# Reading a nanobody interface on a DUF3240 protein

The surface this nanobody covers combines two helical stretches, a short loop and parts of several strands, with further contacts near the N-terminus. It offers a hydrophobic patch bordered by polar and charged side chains. The target is a DUF3240 domain-containing protein from Pseudomonadota, and the sequence may represent just one domain.

Target: MADFPSNLVCLHLLCPALTEERVLDALLAVGEAGVFTSSPASGHGYGHGALSTQDQVSGRSDAAVVQVLVAHDQLDALLTRLQPELVRTGARYWATPVVRQGEFK

Starting nanobody: QVQLVESGGGLVQPGGRLRLSCAASGFTFNKFTMQWYRQSPGTERELVAAITPSGDRADYGDSVKGRFTISRDNAKTTVYLEMNSLKPEDTATYYCSAANLLGSYWGRGTQVTVSS

Structure prediction before any mutation:
């Protein structure tokens, strides 16, 4: 079992903009020392049930892309933690390996 | 030195109950998510339950929802797992973990056996 610091992955979330605050709050709540960012985006091909009428006509929706560094052994726990915030929204996620990470001090 | 020491495991009949405890030291307990995992021989370790640093939110694996309850006492730096309606498939070594986004610490585990 890994001790600190573990091998990291980057979890990418494409989620509806209306869910962004709850997602960021959930990340903050799992403990100190998280590294994550969010960016506004226009989402395509997901979550039609969560779209406004205007978004449904265009096929695009206001979205957020959230990127979070997370220990590989904590990825499943994080996804479980995020489930209530994102269930039935059509949000998508993927994880990428992190070859190297560090901090400029 | 970080230590996580599980206790409360044992042999119990199907339908029985157990309470596991995990005493923690060597780190700032109230800044970590506390978790219980379990593993049977030949299987991958699975998340059973997790509780936020403040204790305001708990999450559970599907197979234990409604039967198990995680809690924590930050003053005693201890996390608990109340296990009710135990089934033979709950037989495993149960591990305590303290985690944040960057990694985790692990205990040595305590055995739970559910058998007639």
């Amino acid at each position: 079992m890994a001790d600190f610091p573990s091998n990291l992955v980057c979890l990418h979330l494409l989620c509806p903009a209306l869910t962004e605050e709850r997602v960021l709050d959930a990340l903050l709540a799992v403990g100190e020392a998280g590294v994550f960012t969010s960016s506004p985006a226009s989402g395509h091909g997901y979550g039609h049930g969560a779209l406004s009428t205007q978004d449904q006509v265009s096929g695009r929706s206001d979205a957020a892309v959230v990127q979070v560094l997370v220990a590989h052994d904590q990825l499943d726990a994080l996804l479980t933690r995020l489930q209530p915030e994102l269930v039935r929204t059509g949000a998508r996620y993927w994880a990428t390996p992190v070859v190297r990470q560090g901090e400029f001090k | 030195q970080v230590q996580l020491v599980e206790s409360g495991g044992g042999l119990v009949q199907p339908g029985g109950r157990l309470r596991l405890s995990c005493a923690a030291s060597g780190f700032t307990f109230n800044k970590f998510t506390m978790q219980w995992y379990r593993q049977s021989p030949g299987t991958e370790r699975e998340l059973v339950a997790a509780i936020t640093p403040s204790g305001d939110r708990a999450d559970y694996g599907d197979s234990v929802k409604g039967r198990f309850t995680i809690s924590r006492d930050n003053a005693k730096t201890t996390v608990y797992l109340e296990m009710n309606s135990l089934k033979p498939e709950d037989t495993a070594t149960y591990y305590c973990s303290a985690a944040n986004l960057l990694g985790s610490y692990w205990g040595r585990g305590t055995q739970v056996t559910v058998s007639s």

Numbering runs sequentially along each chain, without an antibody scheme. Every structure and outcome here is a computed prediction, untested by experiment. Mutations are always in the binder, and each variant is compared with the template, the best design up to that point.

## 1. L101F

True or false: would L101F favor binding relative to the template?

Prediction: False; it would strongly disfavor binding. Leu101, in CDR3, nestles among target Val30, Gly34, Val68, Val70 and Leu78, while its backbone hydrogen-bonds to that of target Ala71. With phenylalanine, no reliable complex emerges. The rigid ring is hydrophobic too, but probably has the wrong shape for this pocket.

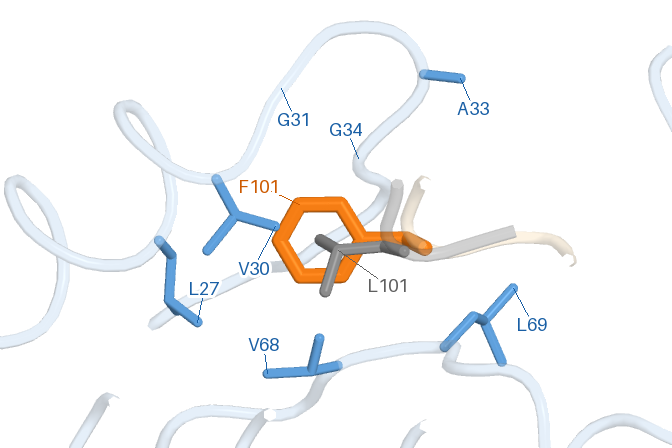
L101F beside target Val30, Gly34 and Val68, with the old side chain gray, the new one orange and target residues blue. In every panel, a dashed line is a polar contact in that particular model; the text follows the consensus of the predictions, so the two can differ.

## 2. G103L

Does G103L retain, exceed or fall short of the template's binding?

Prediction: It falls short. Gly103 in CDR3 only grazes target Phe4, Ser6, Ala71 and Gln74, and the leucine variant has no dependable placement. Losing glycine's flexibility may matter in this template, though such faint contacts cannot settle the cause.

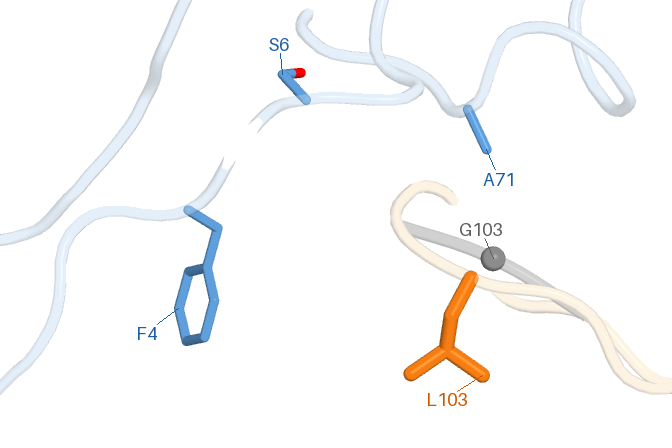
G103L with target Phe4, Ser6 and Ala71.

## 3. D59N

Is the D59N version a better binder than the template?

Prediction: No, it is a far poorer one. Asp59 in CDR2 lies against target Arg81, and with asparagine the binding arrangement becomes uncertain. The two side chains are nearly the same shape, which suggests that the negative charge matters beside the arginine.

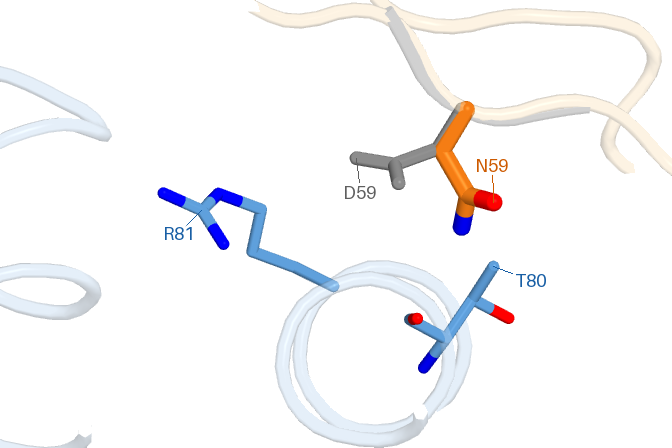
D59N laid onto the template's pose, near target Thr80 and Arg81.

## 4. S104A

Does S104A bind the target more tightly than the template?

Prediction: Yes, it binds more tightly. Ser104 in CDR3 hydrogen-bonds to target Asp73, whereas alanine merely brushes target Asp3, Phe4, Ser6 and Gln74. Binder Leu101 also loses its contact with target Val70. These losses do not explain the gain, though a hydrogen bond can be worth little when both partners must shed water to form it. S104A joins the template.

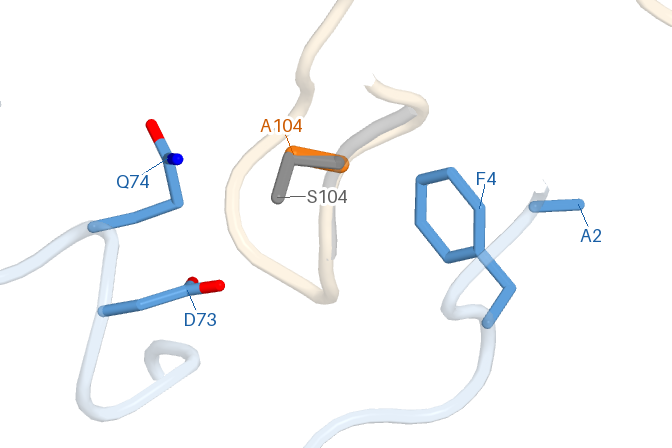
S104A with target Phe4, Asp73 and Gln74.

## 5. G103Y

What does G103Y do to affinity for the target?

Prediction: Affinity decreases sharply. Glycine's light touches on target Phe4, Ser6, Ala71 and Gln74 give way to a complex too uncertain to interpret. As with leucine, this template seems to accommodate a large side chain here poorly.

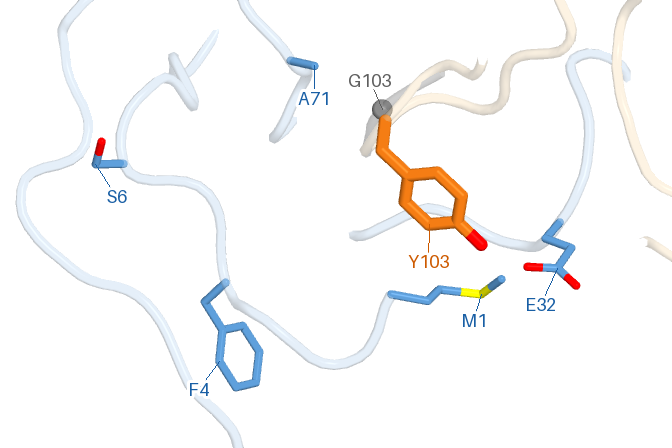
G103Y with target Phe4, Ser6, Glu32 and Ala71.

## 6. F32G

Does F32G leave the target bound more firmly than the template does?

Prediction: No, much less firmly. Phe32 in CDR1 rests against target Phe4, and the glycine variant finds no convincing position. Glycine removes an aromatic contact and may also loosen the loop, so either effect could be responsible.

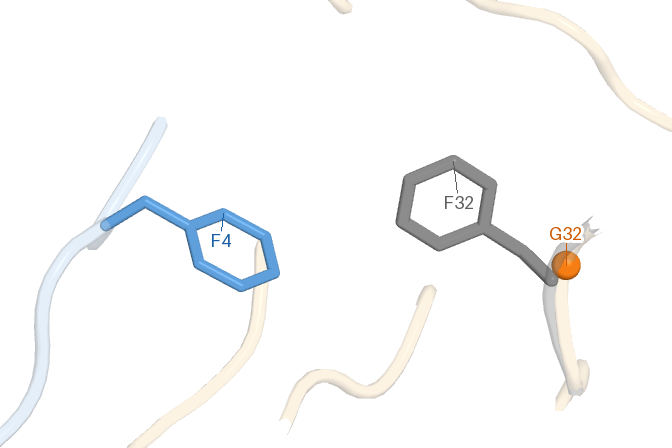
F32G laid onto the template's pose, beside target Phe4.

## 7. D59T

True or false: would D59T favor binding relative to the template?

Prediction: False; it would heavily disfavor binding. Threonine replaces the aspartate beside target Arg81, and the docking becomes unreliable. A hydroxyl can form hydrogen bonds, but apparently cannot stand in for the carboxylate.

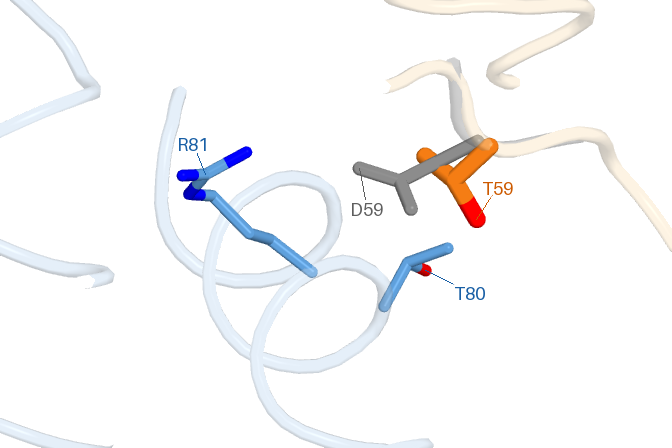
D59T laid onto the template's pose, near target Thr80 and Arg81.

## 8. S97A

Does S97A retain, exceed or fall short of the template's binding?

Prediction: It retains it. Ser97, at the base of CDR3, just reaches target Gln74, while alanine makes no lasting target contact. Binder Arg57 also slips away from target Pro84, at no evident cost. The hydroxyl looks dispensable, but with nothing gained the template keeps serine.

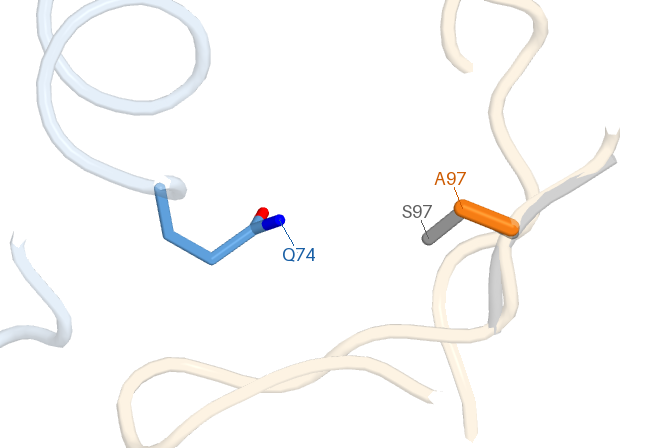
S97A near target Gln74.

## 9. D59G

Does D59G make a better binder than the template?

Prediction: No, a much poorer one. Glycine removes both the charge and the side chain that meets target Arg81, and no trustworthy arrangement remains. This argues against the idea that asparagine and threonine merely get in the way.

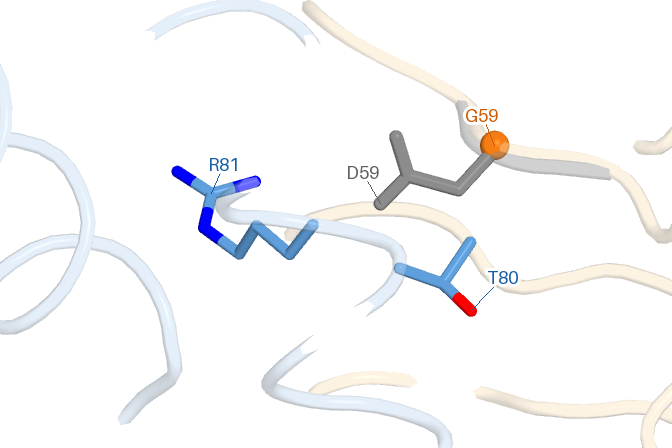
D59G laid onto the template's pose, near target Thr80 and Arg81.

## 10. N100G

Is binding to the target tighter with N100G than with the template?

Prediction: No; binding is far weaker. Asn100 in CDR3 leans on target Phe4 and hydrogen-bonds to the backbone of target Glu32. The glycine variant has no well-defined complex. Asparagine plausibly both grips the target and steadies the loop just before binder Leu101.

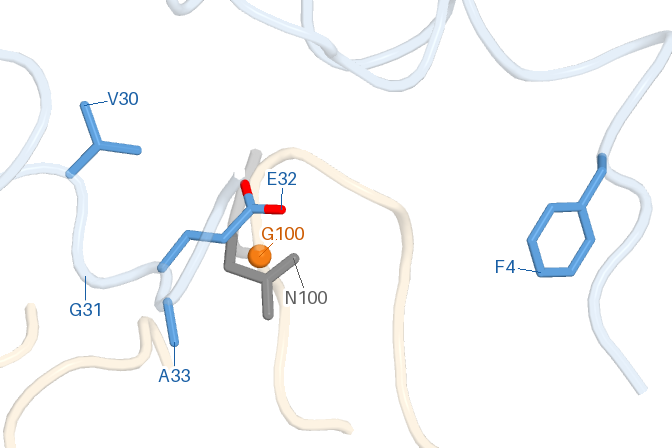
N100G with target Phe4, Gly31, Glu32 and Ala33.

## 11. L101V

How does L101V affect affinity for the target?

Prediction: Affinity drops steeply. Leucine reaches target Val30, Gly34, Val68 and Leu78, but valine yields no credible fit. Shorter and branched next to the backbone, it probably underfills the pocket. Taken with phenylalanine, this suggests that hydrophobicity alone is not enough.

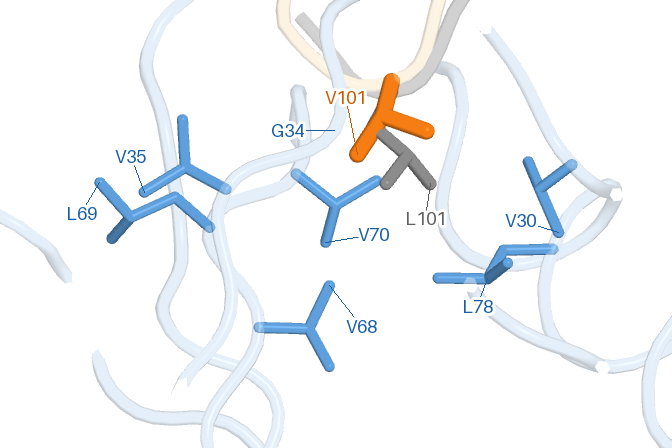
L101V among target Val30, Gly34, Val68 and Leu78.

## 12. S97L

Is the target held more firmly with S97L than by the template?

Prediction: No, far less firmly. Serine's slight contact with target Gln74 is replaced by an unresolved binding arrangement. Since alanine is tolerated, the likely trouble is leucine's bulk crowding the base of CDR3.

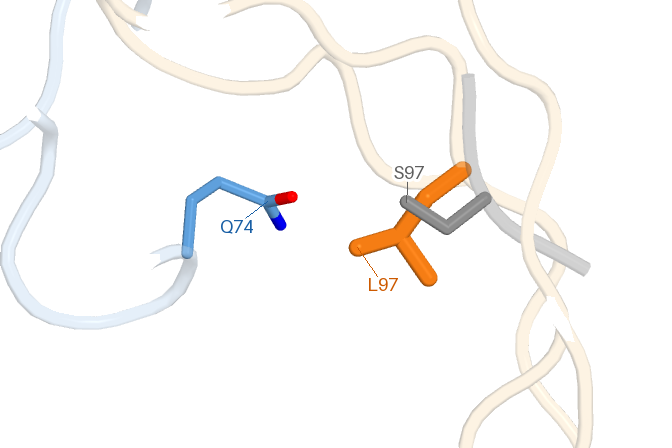
S97L near target Gln74.

## 13. D59S

True or false: would D59S favor binding over the template?

Prediction: False; it would disfavor binding severely. With serine in place of the aspartate next to target Arg81, the nanobody cannot be placed with assurance. Being small and polar seems insufficient, which again points to charge.

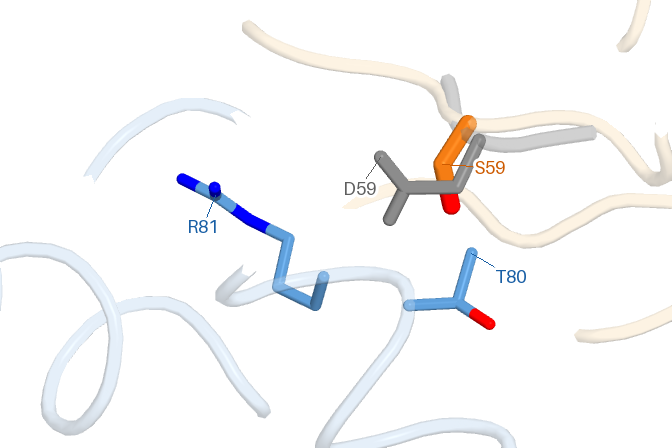
D59S with target Thr80 and Arg81.

## 14. L101M

Does L101M retain, exceed or fall short of the template's binding?

Prediction: It falls short. Methionine keeps leucine's contacts with target Val30, Gly34 and Val68 and the backbone hydrogen bond to target Ala71, but trades target Leu78 for Leu27. Elsewhere, binder Asn100 gains target Ala33 and binder Arg57 loses target Pro84.

The loss is milder than with phenylalanine or valine. A flexible chain can presumably adapt to the pocket without filling it as well as leucine's fork.

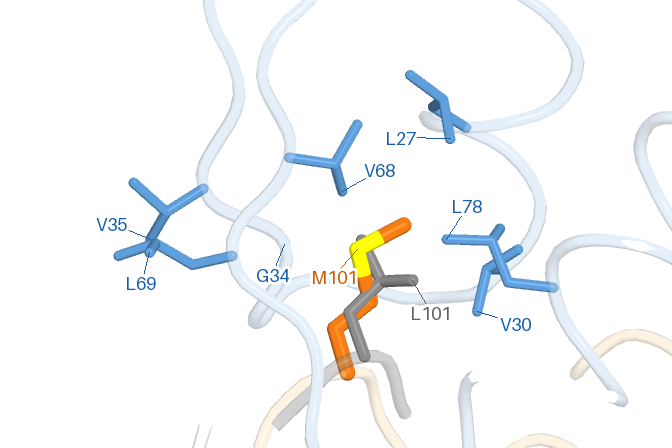
L101M among target Leu27, Val30, Val68 and Leu78.

## 15. D59Q

Is the D59Q version a better binder than the template?

Prediction: No, it is far poorer. Glutamine offers more reach toward target Arg81 than aspartate, yet the complex is again ill-defined. Every replacement tried here is neutral, so lost charge is the simplest shared explanation. Aspartate may ease the repulsion between target Arg81 and binder Arg57, which sit close together.

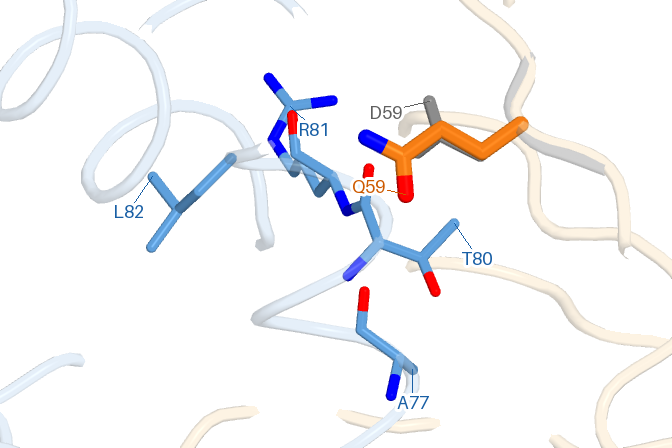
D59Q laid onto the template's pose, near target Ala77, Thr80 and Arg81.

## 16. T52L

Does T52L bind the target more tightly than the template?

Prediction: Yes, it binds more tightly. Thr52 in CDR2 only skims target Ala29 and Arg81, whereas leucine settles against Ala29. In CDR3, Asn100 gains contact with target Gly31 and Leu101 with target Phe36. The longer nonpolar side chain seems to fill spare room and help seat the neighboring loop. The template now carries T52L/S104A.

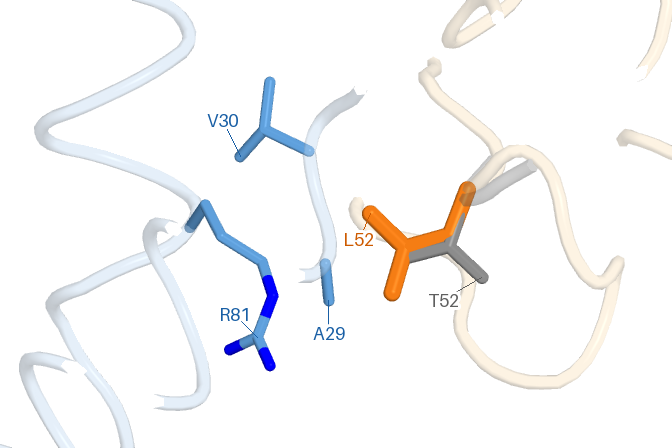
T52L with target Ala29, Val30 and Arg81.

## 17. G103Y

What does G103Y do to affinity on the T52L/S104A template?

Prediction: Affinity increases. Of glycine's faint contacts, tyrosine keeps only a light touch on target Ala71, so its own contacts do not explain the gain. Around it, binder Leu52 now meets target Arg81, Asn100 meets target Ala33, and Ala104 meets target Gln74, while binder Tyr105 leaves target Phe4.

The same mutation fares very badly in variant 5, and the two templates differ only by T52L. Perhaps Leu52 secures an arrangement in which CDR3 can accept the ring. G103Y is carried forward.

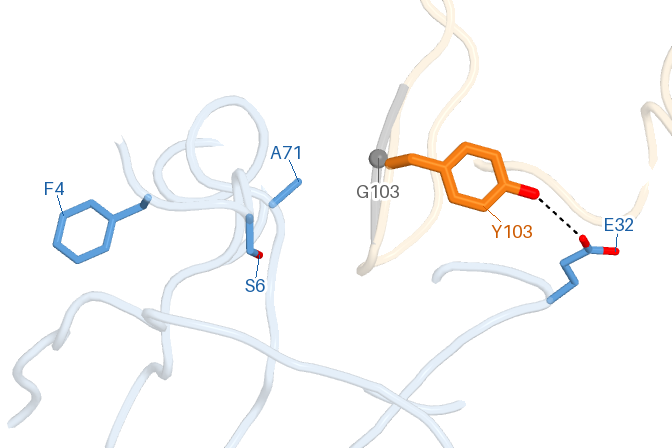
G103Y with target Phe4, Ser6, Glu32 and Ala71.

## 18. A104T

Does A104T leave the target bound more firmly than the template does?

Prediction: No, much less firmly. Alanine sits against target Gln74, while threonine presses on target Asp73 and hydrogen-bonds to it. The nanobody shifts, with its framework Leu47 losing target Ala77 and Thr80, and its Asp59 losing target Arg81. One local bond appears to come at the expense of packing elsewhere. Serine and threonine both bond to Asp73, and each trails alanine in its own comparison.

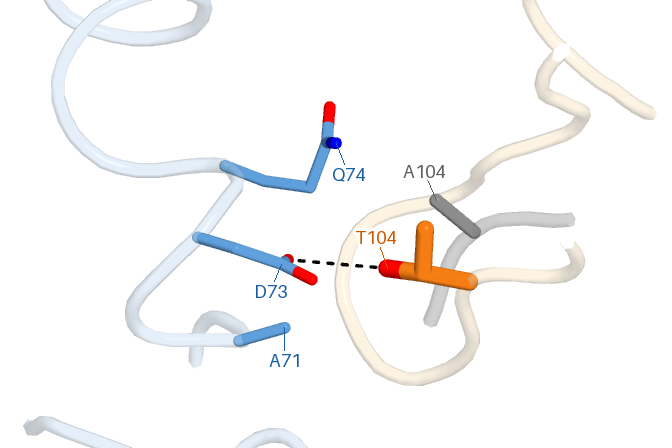
A104T with target Ala71, Asp73 and Gln74.

## 19. N100W

True or false: would N100W favor binding relative to the template?

Prediction: False; it would strongly disfavor binding. Asn100 now fits against target Gly31 and Ala33, and tryptophan leaves the complex without a reliable geometry. Its double ring is probably too large so near the target's loop. With glycine also faring badly, a modest side chain seems to suit this spot.

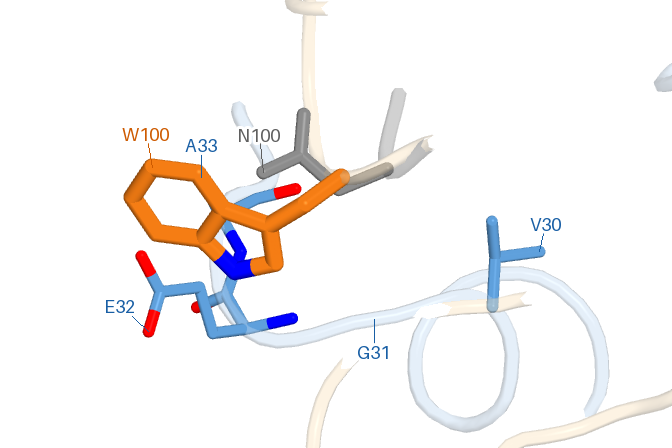
N100W laid onto the template's pose, near target Gly31, Glu32 and Ala33.

## The resulting design

The best design is T52L/G103Y/S104A, from variant 17. It is predicted to bind far better than the starting nanobody, and its interface is modelled with confidence.

Final nanobody: QVQLVESGGGLVQPGGRLRLSCAASGFTFNKFTMQWYRQSPGTERELVAAILPSGDRADYGDSVKGRFTISRDNAKTTVYLEMNSLKPEDTATYYCSAANLLYAYWGRGTQVTVSS

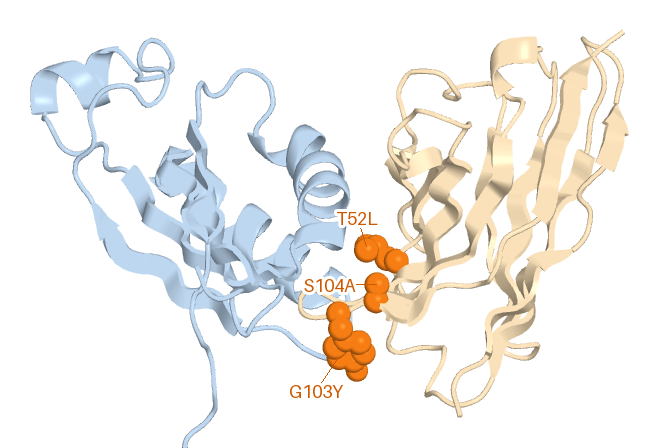
The whole final complex, with the target pale blue, the binder pale orange and the side chains that differ from the start as orange spheres.

## What does this target want from a binder?

The predictions favor a CDR3 anchored by Leu101, which fills the pocket of target Val30, Gly34, Phe36, Val68 and Leu78 and makes a backbone hydrogen bond with target Ala71. Aromatic, shorter and unbranched replacements all do worse. Beside it, they favor Asn100 against the target's loop, over either glycine or tryptophan.

In CDR2, they favor a negatively charged Asp59 next to target Arg81 and a nonpolar Leu52 against target Ala29. Binder Arg57 forms a salt bridge with target Glu85, and binder Thr33 and Gln35 hydrogen-bond to target Val30 and Gln74 respectively, though no variant tests these three. Phe32 in CDR1 is preferred to glycine, even though its contact with target Phe4 is absent from the final interface.

Small side chains are favored at binder positions 97 and 104: serine or alanine at the first, alanine at the second. Tyrosine at 103 is favored only with Leu52 present. The changes to avoid, by these predictions, are neutralizing position 59, reshaping the anchor at 101, adding bulk at 97 or 100, and placing a hydroxyl at 104 to reach target Asp73.